# Mutating a minibinder against a Bacillota metallopeptidase

The binder covers an exposed strand edge and the neighboring helices of its target, a metallopeptidase family protein from Bacillota. Every structure and outcome here comes from computation, and none has been measured.

Target sequence: MMLSIERVNQLLDEAVEDYPPQLLRQLTGGIVLLEDTVPDPDAGAEVYVLGEYCWDGLGRYIRLYYGSFAAVLSQEPEEVWAEELRRTLRHELTHHVEGLAGERSLERRDARQLEAFRSAGAYPPGGAGEEA

Starting binder: DAERDRSFAFVFEVNGEIQYVTVSERERREILRSPAPEAFAERLRERRGEDDEDELLELARRYGLFEPQ

This is the structural model for those sequences.
Amino acid sequence: MMLSIERVNQLLDEAVEDYPPQLLRQLTGGIVLLEDTVPDPDAGAEVYVLGEYCWDGLGRYIRLYYGSFAAVLSQEPEEVWAEELRRTLRHELTHHVEGLAGERSLERRDARQLEAFRSAGAYPPGGAGEEA
Amino acid sequence: DAERDRSFAFVFEVNGEIQYVTVSERERREILRSPAPEAFAERLRERRGEDDEDELLELARRYGLFEPQ
């Protein structure tokens, strides 16, 4: 069964309602359902990117790829679409929660020991301007 | 490194029927390194359950972010 992007967005909205609103407010870039189909060019078998969590100097956001879901699920009943959307969203939200927990842990331990767990180029780990 | 974790669908064929499994970046690499990728993917698919949902809720509770009712 081929669901429209509009129906998939409704299923996504329903999945999002199961989560505490405070968690979702900290996603400054939100959750975006894009129409693209995103195959993985490195795979020898068919591999599609379904979703992506990003945390960088521009903020935190989740991208979901409708075309990839459609490529994989077009022969599946709507219940399977809903299940896989929830699974994908949960996976990306797990990384969001891990990020919040790590940031919160650093803040609570004071600034005594700022561990460079980030790789964002917007905040150099000390000495980006250092002459080698 | 930037935290950029993606979810994938690995599509494969078993006995002439198309199957898929949703996997993480790590699981994707393990499937692709396997000498029998389809068999490994099928085993992953069979082990897929509700673990991801429970894991998220437990993680949020552990860090004091939210309390489920």

Each variant is built on and compared with the template, the best design so far. Mutations are always in the 69-residue binder, and residues of its partner are marked "target".

Variant 1. Is Tyr20Leu/Ser24Asp a weaker or stronger partner for the target? Prediction: much weaker, it appears. Tyr20, on the second strand, rests against target Val72, Leu73, Glu76 and Glu84 and hydrogen-bonds to the last, while loop residue Ser24 only grazes target His91. The variant has no reliable pose, so its contacts cannot be read. Losing the ring and its hydroxyl is a plausible cause, though Asp24 may contribute.

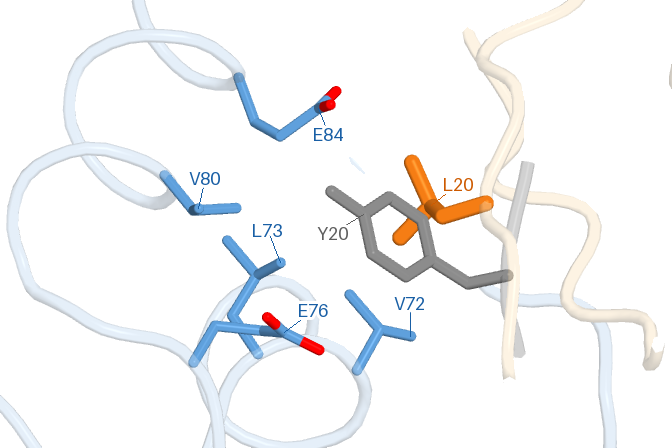
Tyr20Leu beside target Val72, Leu73, Glu76, Val80 and Glu84, with the old side chain gray, the new one orange and target residues blue. These views use one predicted model apiece and draw its polar contacts as dashes; only those that persist from model to model count as bonds in the text.

Variant 2. Does Asp5His/Tyr20Trp cost any binding? Prediction: no, it gains binding. Trp20 keeps tyrosine's contacts, including the hydrogen bond, and also reaches target Val80. On the first strand, His5 pairs with the backbone of target Tyr53 and leans on target His95, as aspartate did. The larger ring probably covers the greasy patch better, although neither mutation is tested alone. This becomes the template.

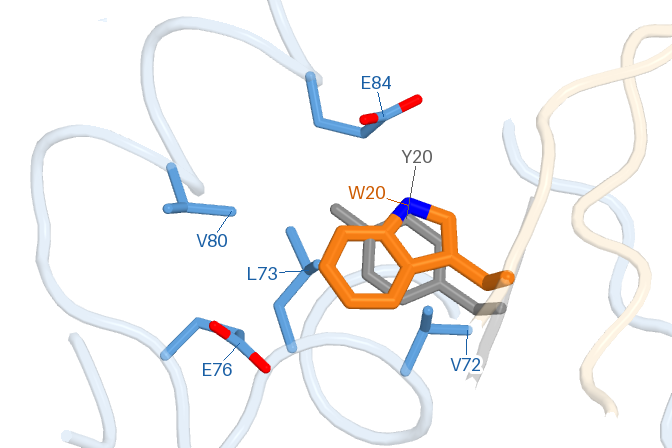
Tyr20Trp with target Val72, Leu73, Glu76, Val80 and Glu84.

Variant 3. How does Asp51Ser/Glu53Val compare with the template? Prediction: it probably matches it. Serine gives up the salt bridge from loop residue Asp51 to target Arg87. In the third helix, Val53 meets target Tyr19 as glutamate did, and adds target Asp18. Either these contacts matter little or the changes cancel. The template stays.

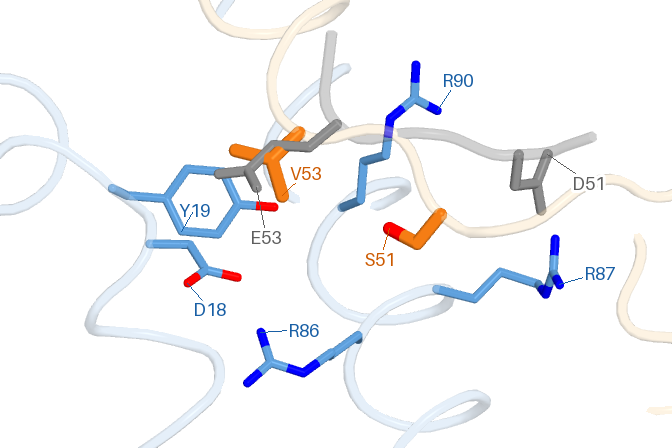
Glu53Val and Asp51Ser with target Asp18, Tyr19, Arg86, Arg87 and Arg90.

Variant 4. What happens to binding with Phe10Ala/Leu57Ala? Prediction: it likely goes down. Phe10, on the first strand, covers target Ala45 and Val47, which alanine can hardly reach. In the third helix, Ala57 loses leucine's contact with target Pro20. Both mutations remove nonpolar surface, so either could account for the decline.

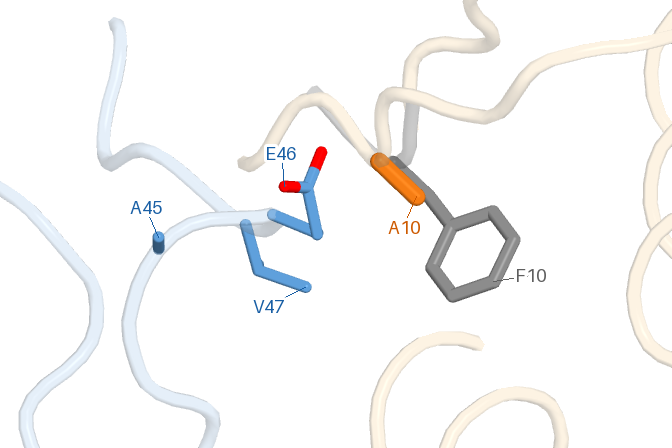
Phe10Ala with target Ala45, Glu46 and Val47.

Variant 5. Is Ser24Ala/Gln69Met worth making? Prediction: not for binding; no change is expected. Ala24 loses a faint contact with target His91. At the C-terminus, glutamine brushes target Arg25, and methionine brushes both it and target Arg104. Both positions seem too peripheral for these swaps to matter.

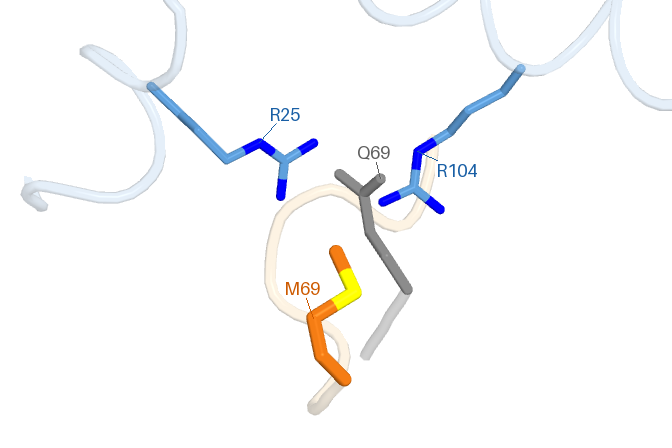
Gln69Met near target Arg25 and Arg104, with the old binder overlaid on the new pose.

Variant 6. Does Phe10Tyr/Leu59Ile make a weaker or stronger partner? Prediction: apparently neither. Tyr10 stays on target Val47 and trades target Ala45 for Glu46. In the third helix, Ile59 sits more loosely against target Val97 than leucine does. Keeping a six-membered ring at position 10 may preserve the contact that counts. The template is unchanged.

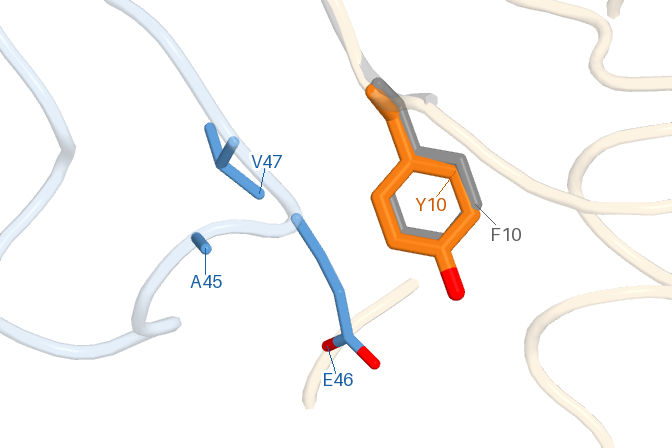
Phe10Tyr with target Ala45, Glu46 and Val47.

Variant 7. Is there a binding cost to Trp20Arg/Gly64Glu? Prediction: yes, a large one. Arg20 forms a salt bridge with target Glu76 and still meets target Val72 and Leu73, but lets go of target Val80 and Glu84. In the final loop, Glu64 loses glycine's backbone hydrogen bond to target Arg104. Together with variant 1, this suggests that position 20 needs a broad aromatic face, though Glu64 may share the blame.

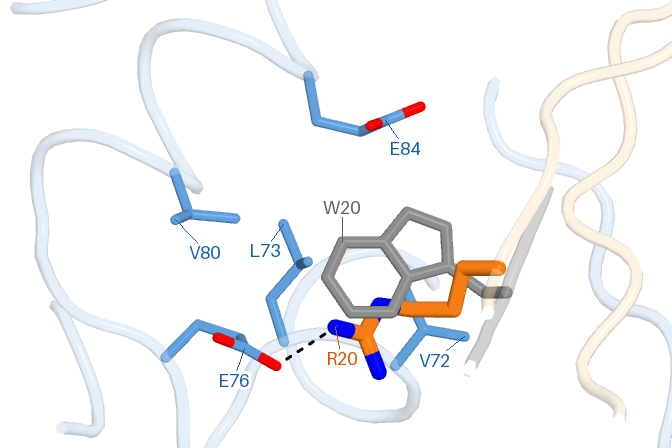
Trp20Arg with target Val72, Leu73, Glu76, Val80 and Glu84.

Variant 8. How does Arg4Tyr/Arg6Glu fare against the template? Prediction: it probably underperforms. Both first-strand arginines lie by target Glu52, with Arg4 forming a salt bridge. Tyr4 exchanges that bridge for a hydrogen bond to target Asp56. Glu6 loses contact with target Val49 and puts a negative charge beside target Glu52. Replacing attraction with repulsion is the likely problem.

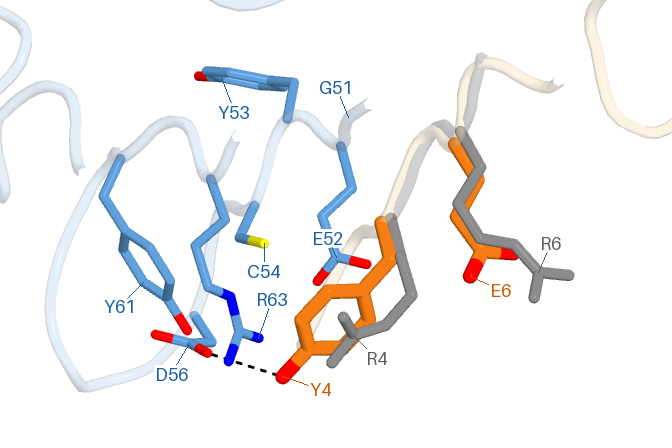
Arg6Glu and Arg4Tyr with target Glu52, Tyr53, Cys54, Asp56 and Arg63.

Variant 9. Where does binding go with Phe8His/Leu56Ile? Prediction: likely down. Phe8 spans target Val47 and Val49 on the edge strand, while the smaller, more polar histidine meets only the former. In the third helix, Ile56 keeps target Arg90, Leu93, Thr94 and Val97 but loses target Tyr19 and Leu23, perhaps because it branches closer to the backbone. Either loss of packing could explain the result.

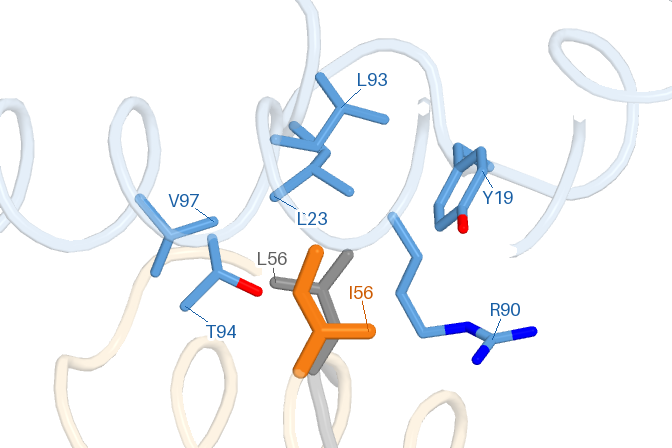
Leu56Ile with target Tyr19, Leu23, Arg90, Leu93, Thr94 and Val97.

Variant 10. Would Phe8Tyr/Thr22Ser pay off? Prediction: probably, yes; a gain in binding is expected. Tyr8 retains target Val47 and Val49 and extends to target Asp40. On the second strand, Ser22 keeps threonine's hydrogen bond to target Glu84, while Trp20 shifts its own from that residue to target Glu76. Tyrosine's longer reach may help, but the mutations cannot be separated. Both join the template.

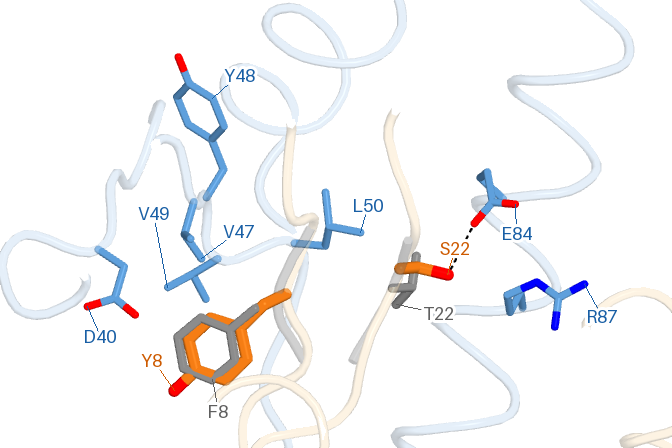
Phe8Tyr and Thr22Ser with target Asp40, Val47, Val49, Leu50 and Glu84.

Variant 11. Is Arg6His/Phe10Trp a weaker or stronger partner? Prediction: far weaker, it seems. His6 replaces a salt bridge to target Glu52 with a hydrogen bond and no longer reaches target Val49. Trp10 keeps target Val47 but leaves target Ala45, and neighboring Val11 slips off target Glu46. As in variant 8, losing Arg6 may hurt, and tryptophan may also fit poorly at position 10.

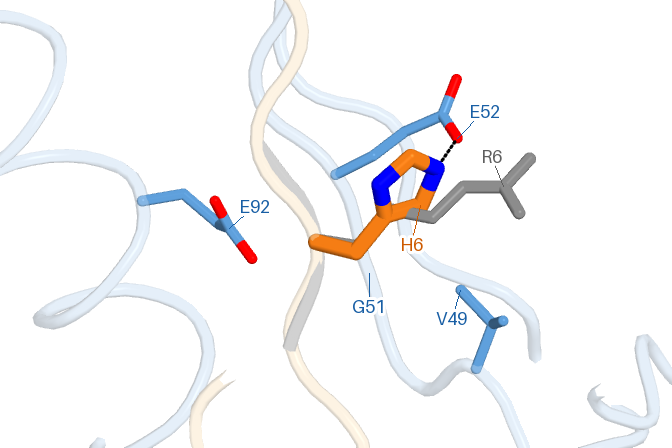
Arg6His with target Val49, Gly51, Glu52 and Glu92.

Variant 12. Does Leu32Arg/Pro68Asn sacrifice any binding? Prediction: yes, binding is lost. Leu32, in the first helix, rests on target Ala43, whereas arginine merely skims target Asp42 and forms no salt bridge. Neither residue at position 68 makes a lasting contact. The lost nonpolar contact is the visible explanation, although removing proline could also loosen the tail.

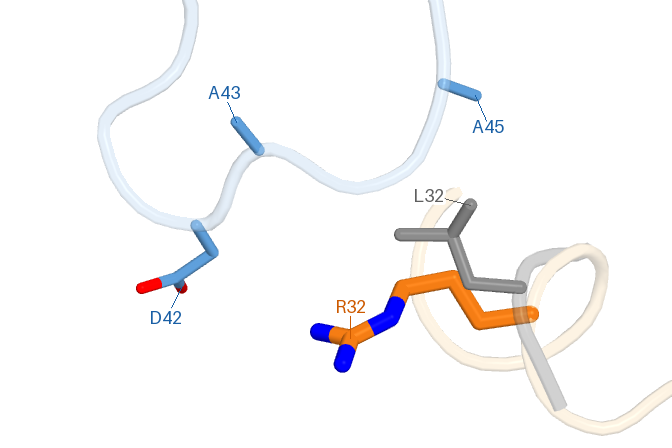
Leu32Arg with target Asp42, Ala43 and Ala45.

Variant 13. How does Ser7Phe/Ala60Met measure up to the template? Prediction: it probably outperforms it. Phe7 keeps the first strand's backbone pairing with target Leu50 and Gly51, and trades serine's side-chain hydrogen bond to target Glu92 for packing against target Arg87, Thr88 and His91. In the third helix, Met60 adds target Pro20 and Leu23 to alanine's contact with target Val97. Extra buried surface plausibly explains the gain. This is the new template.

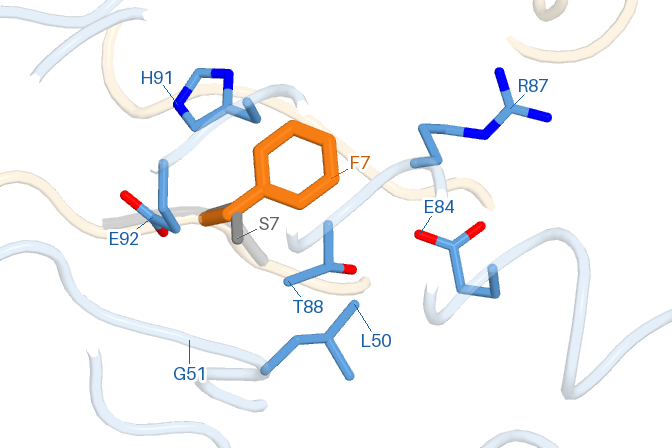
Ser7Phe with target Leu50, Gly51, Arg87, Thr88, His91 and Glu92.

Variant 14. What does Asp51Ile/Glu53Asp do to binding? Prediction: it likely stays put. Asp51 has no stable contact in this template, while isoleucine lies against target Glu83, Arg86 and Arg87. Asp53 gives up glutamate's salt bridge to target Arg90 and instead touches and hydrogen-bonds to target Tyr19. The exchanges may offset each other, and neither is kept.

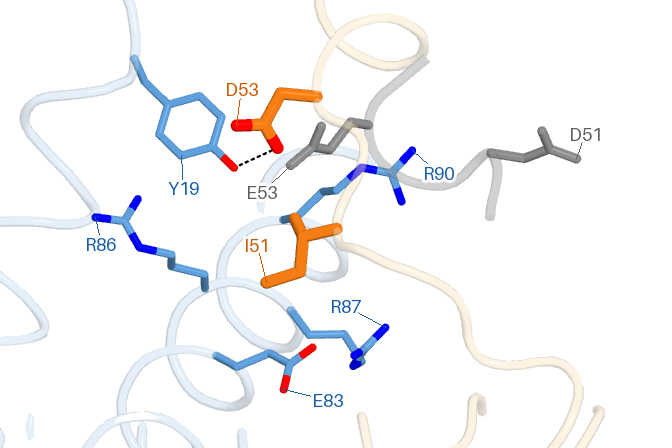
Asp51Ile and Glu53Asp with target Tyr19, Glu83, Arg86, Arg87 and Arg90, the old binder overlaid on the new pose.

Variant 15. Is Glu53Asp/Met60Ala worth trying? Prediction: probably, yes; binding is expected to rise. Asp53 again hydrogen-bonds to target Tyr19, but now also keeps the salt bridge to target Arg90, and Asp51 settles against target Arg87. Ala60 gives up most of methionine's packing, which suggests that Phe7 carried the gain in variant 13. The present gain could come from the acidic cluster, from relieved crowding at position 60, or both. The variant becomes the template.

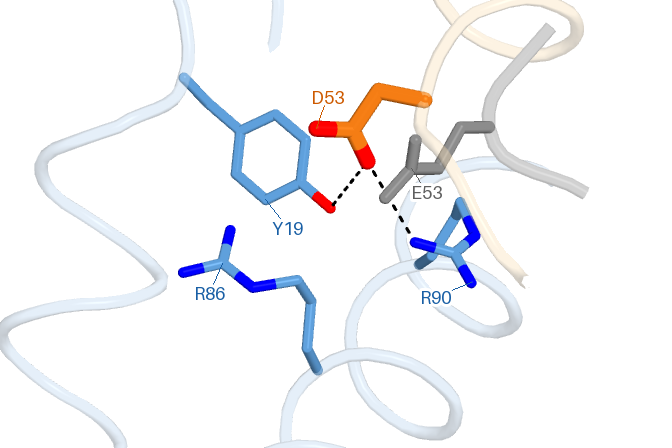
Glu53Asp with target Tyr19, Arg86 and Arg90.

Variant 16. Does Ile18Arg/Asp51Ile give a weaker or stronger partner? Prediction: neither, it appears. Ile18, on the second strand, has no regular contact, while arginine forms a salt bridge with target Glu46 and a hydrogen bond to the backbone of target Ala71. Ile51 adds packing on target Glu83 and Arg86 but forfeits salt bridges to target Arg87 and Arg90, and Asp53 loses its bridge too. Gains and losses may balance, and the template stands.

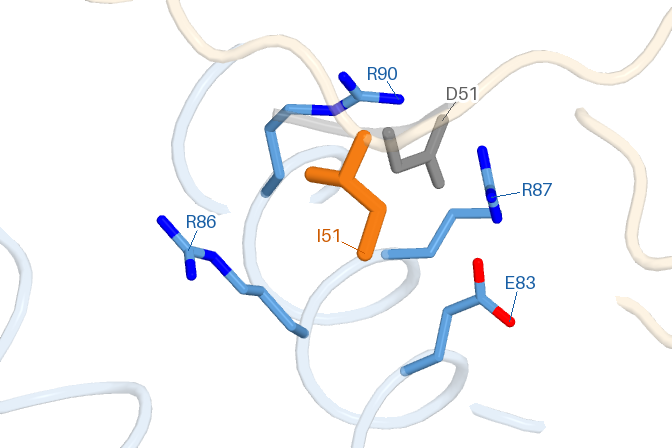
Asp51Ile with target Glu83, Arg86, Arg87 and Arg90, the old binder overlaid on the new pose.

The best design is variant 15, which carries Asp5His/Ser7Phe/Phe8Tyr/Tyr20Trp/Thr22Ser/Glu53Asp. It is predicted to be far better than the starting binder, with a confidently modelled interface.

Final binder: DAERHRFYAFVFEVNGEIQWVSVSERERREILRSPAPEAFAERLRERRGEDDDDELLELARRYGLFEPQ

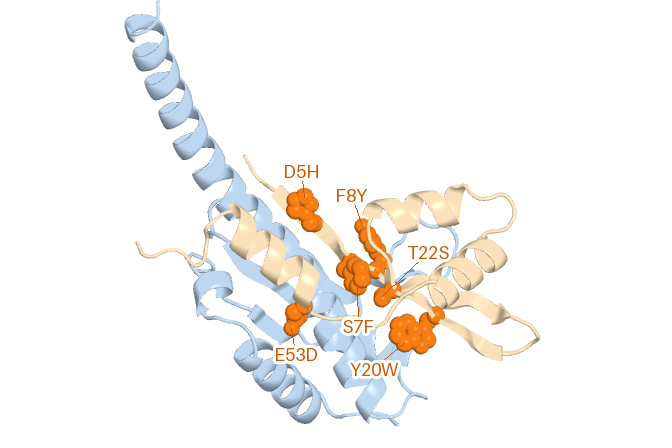
The final complex, with the target pale blue, the binder pale orange and side chains that differ from the start as orange spheres.

What does this target want? The predictions favor a strand, binder residues 3 to 11, that pairs with the target backbone from Glu46 to Trp55. Along it they favor arginines at 4 and 6 beside target Glu52, phenylalanine at 7 against target Thr88 and His91, tyrosine at 8 over target Val47 and Val49, and phenylalanine or tyrosine at 10. Position 20 does best with tryptophan on the patch around target Val72, Leu73 and Val80, with Ser22 bonding to target Glu84.

Elsewhere, the predictions favor leucines at 32, 56 and 57, with Leu56 nestled among target Tyr19, Leu23, Leu93 and Val97. Alanine suffices at 60. Aspartate at 53 can engage both target Tyr19 and Arg90, while position 51 tolerates several kinds of side chain.

They argue against leucine or arginine at 20, losing Arg6, histidine at 8, alanine or tryptophan at 10, arginine at 32, isoleucine at 56 and alanine at 57. Every mutation is tested with a partner, so the warnings that recur, at positions 6, 10 and 20, are the best supported.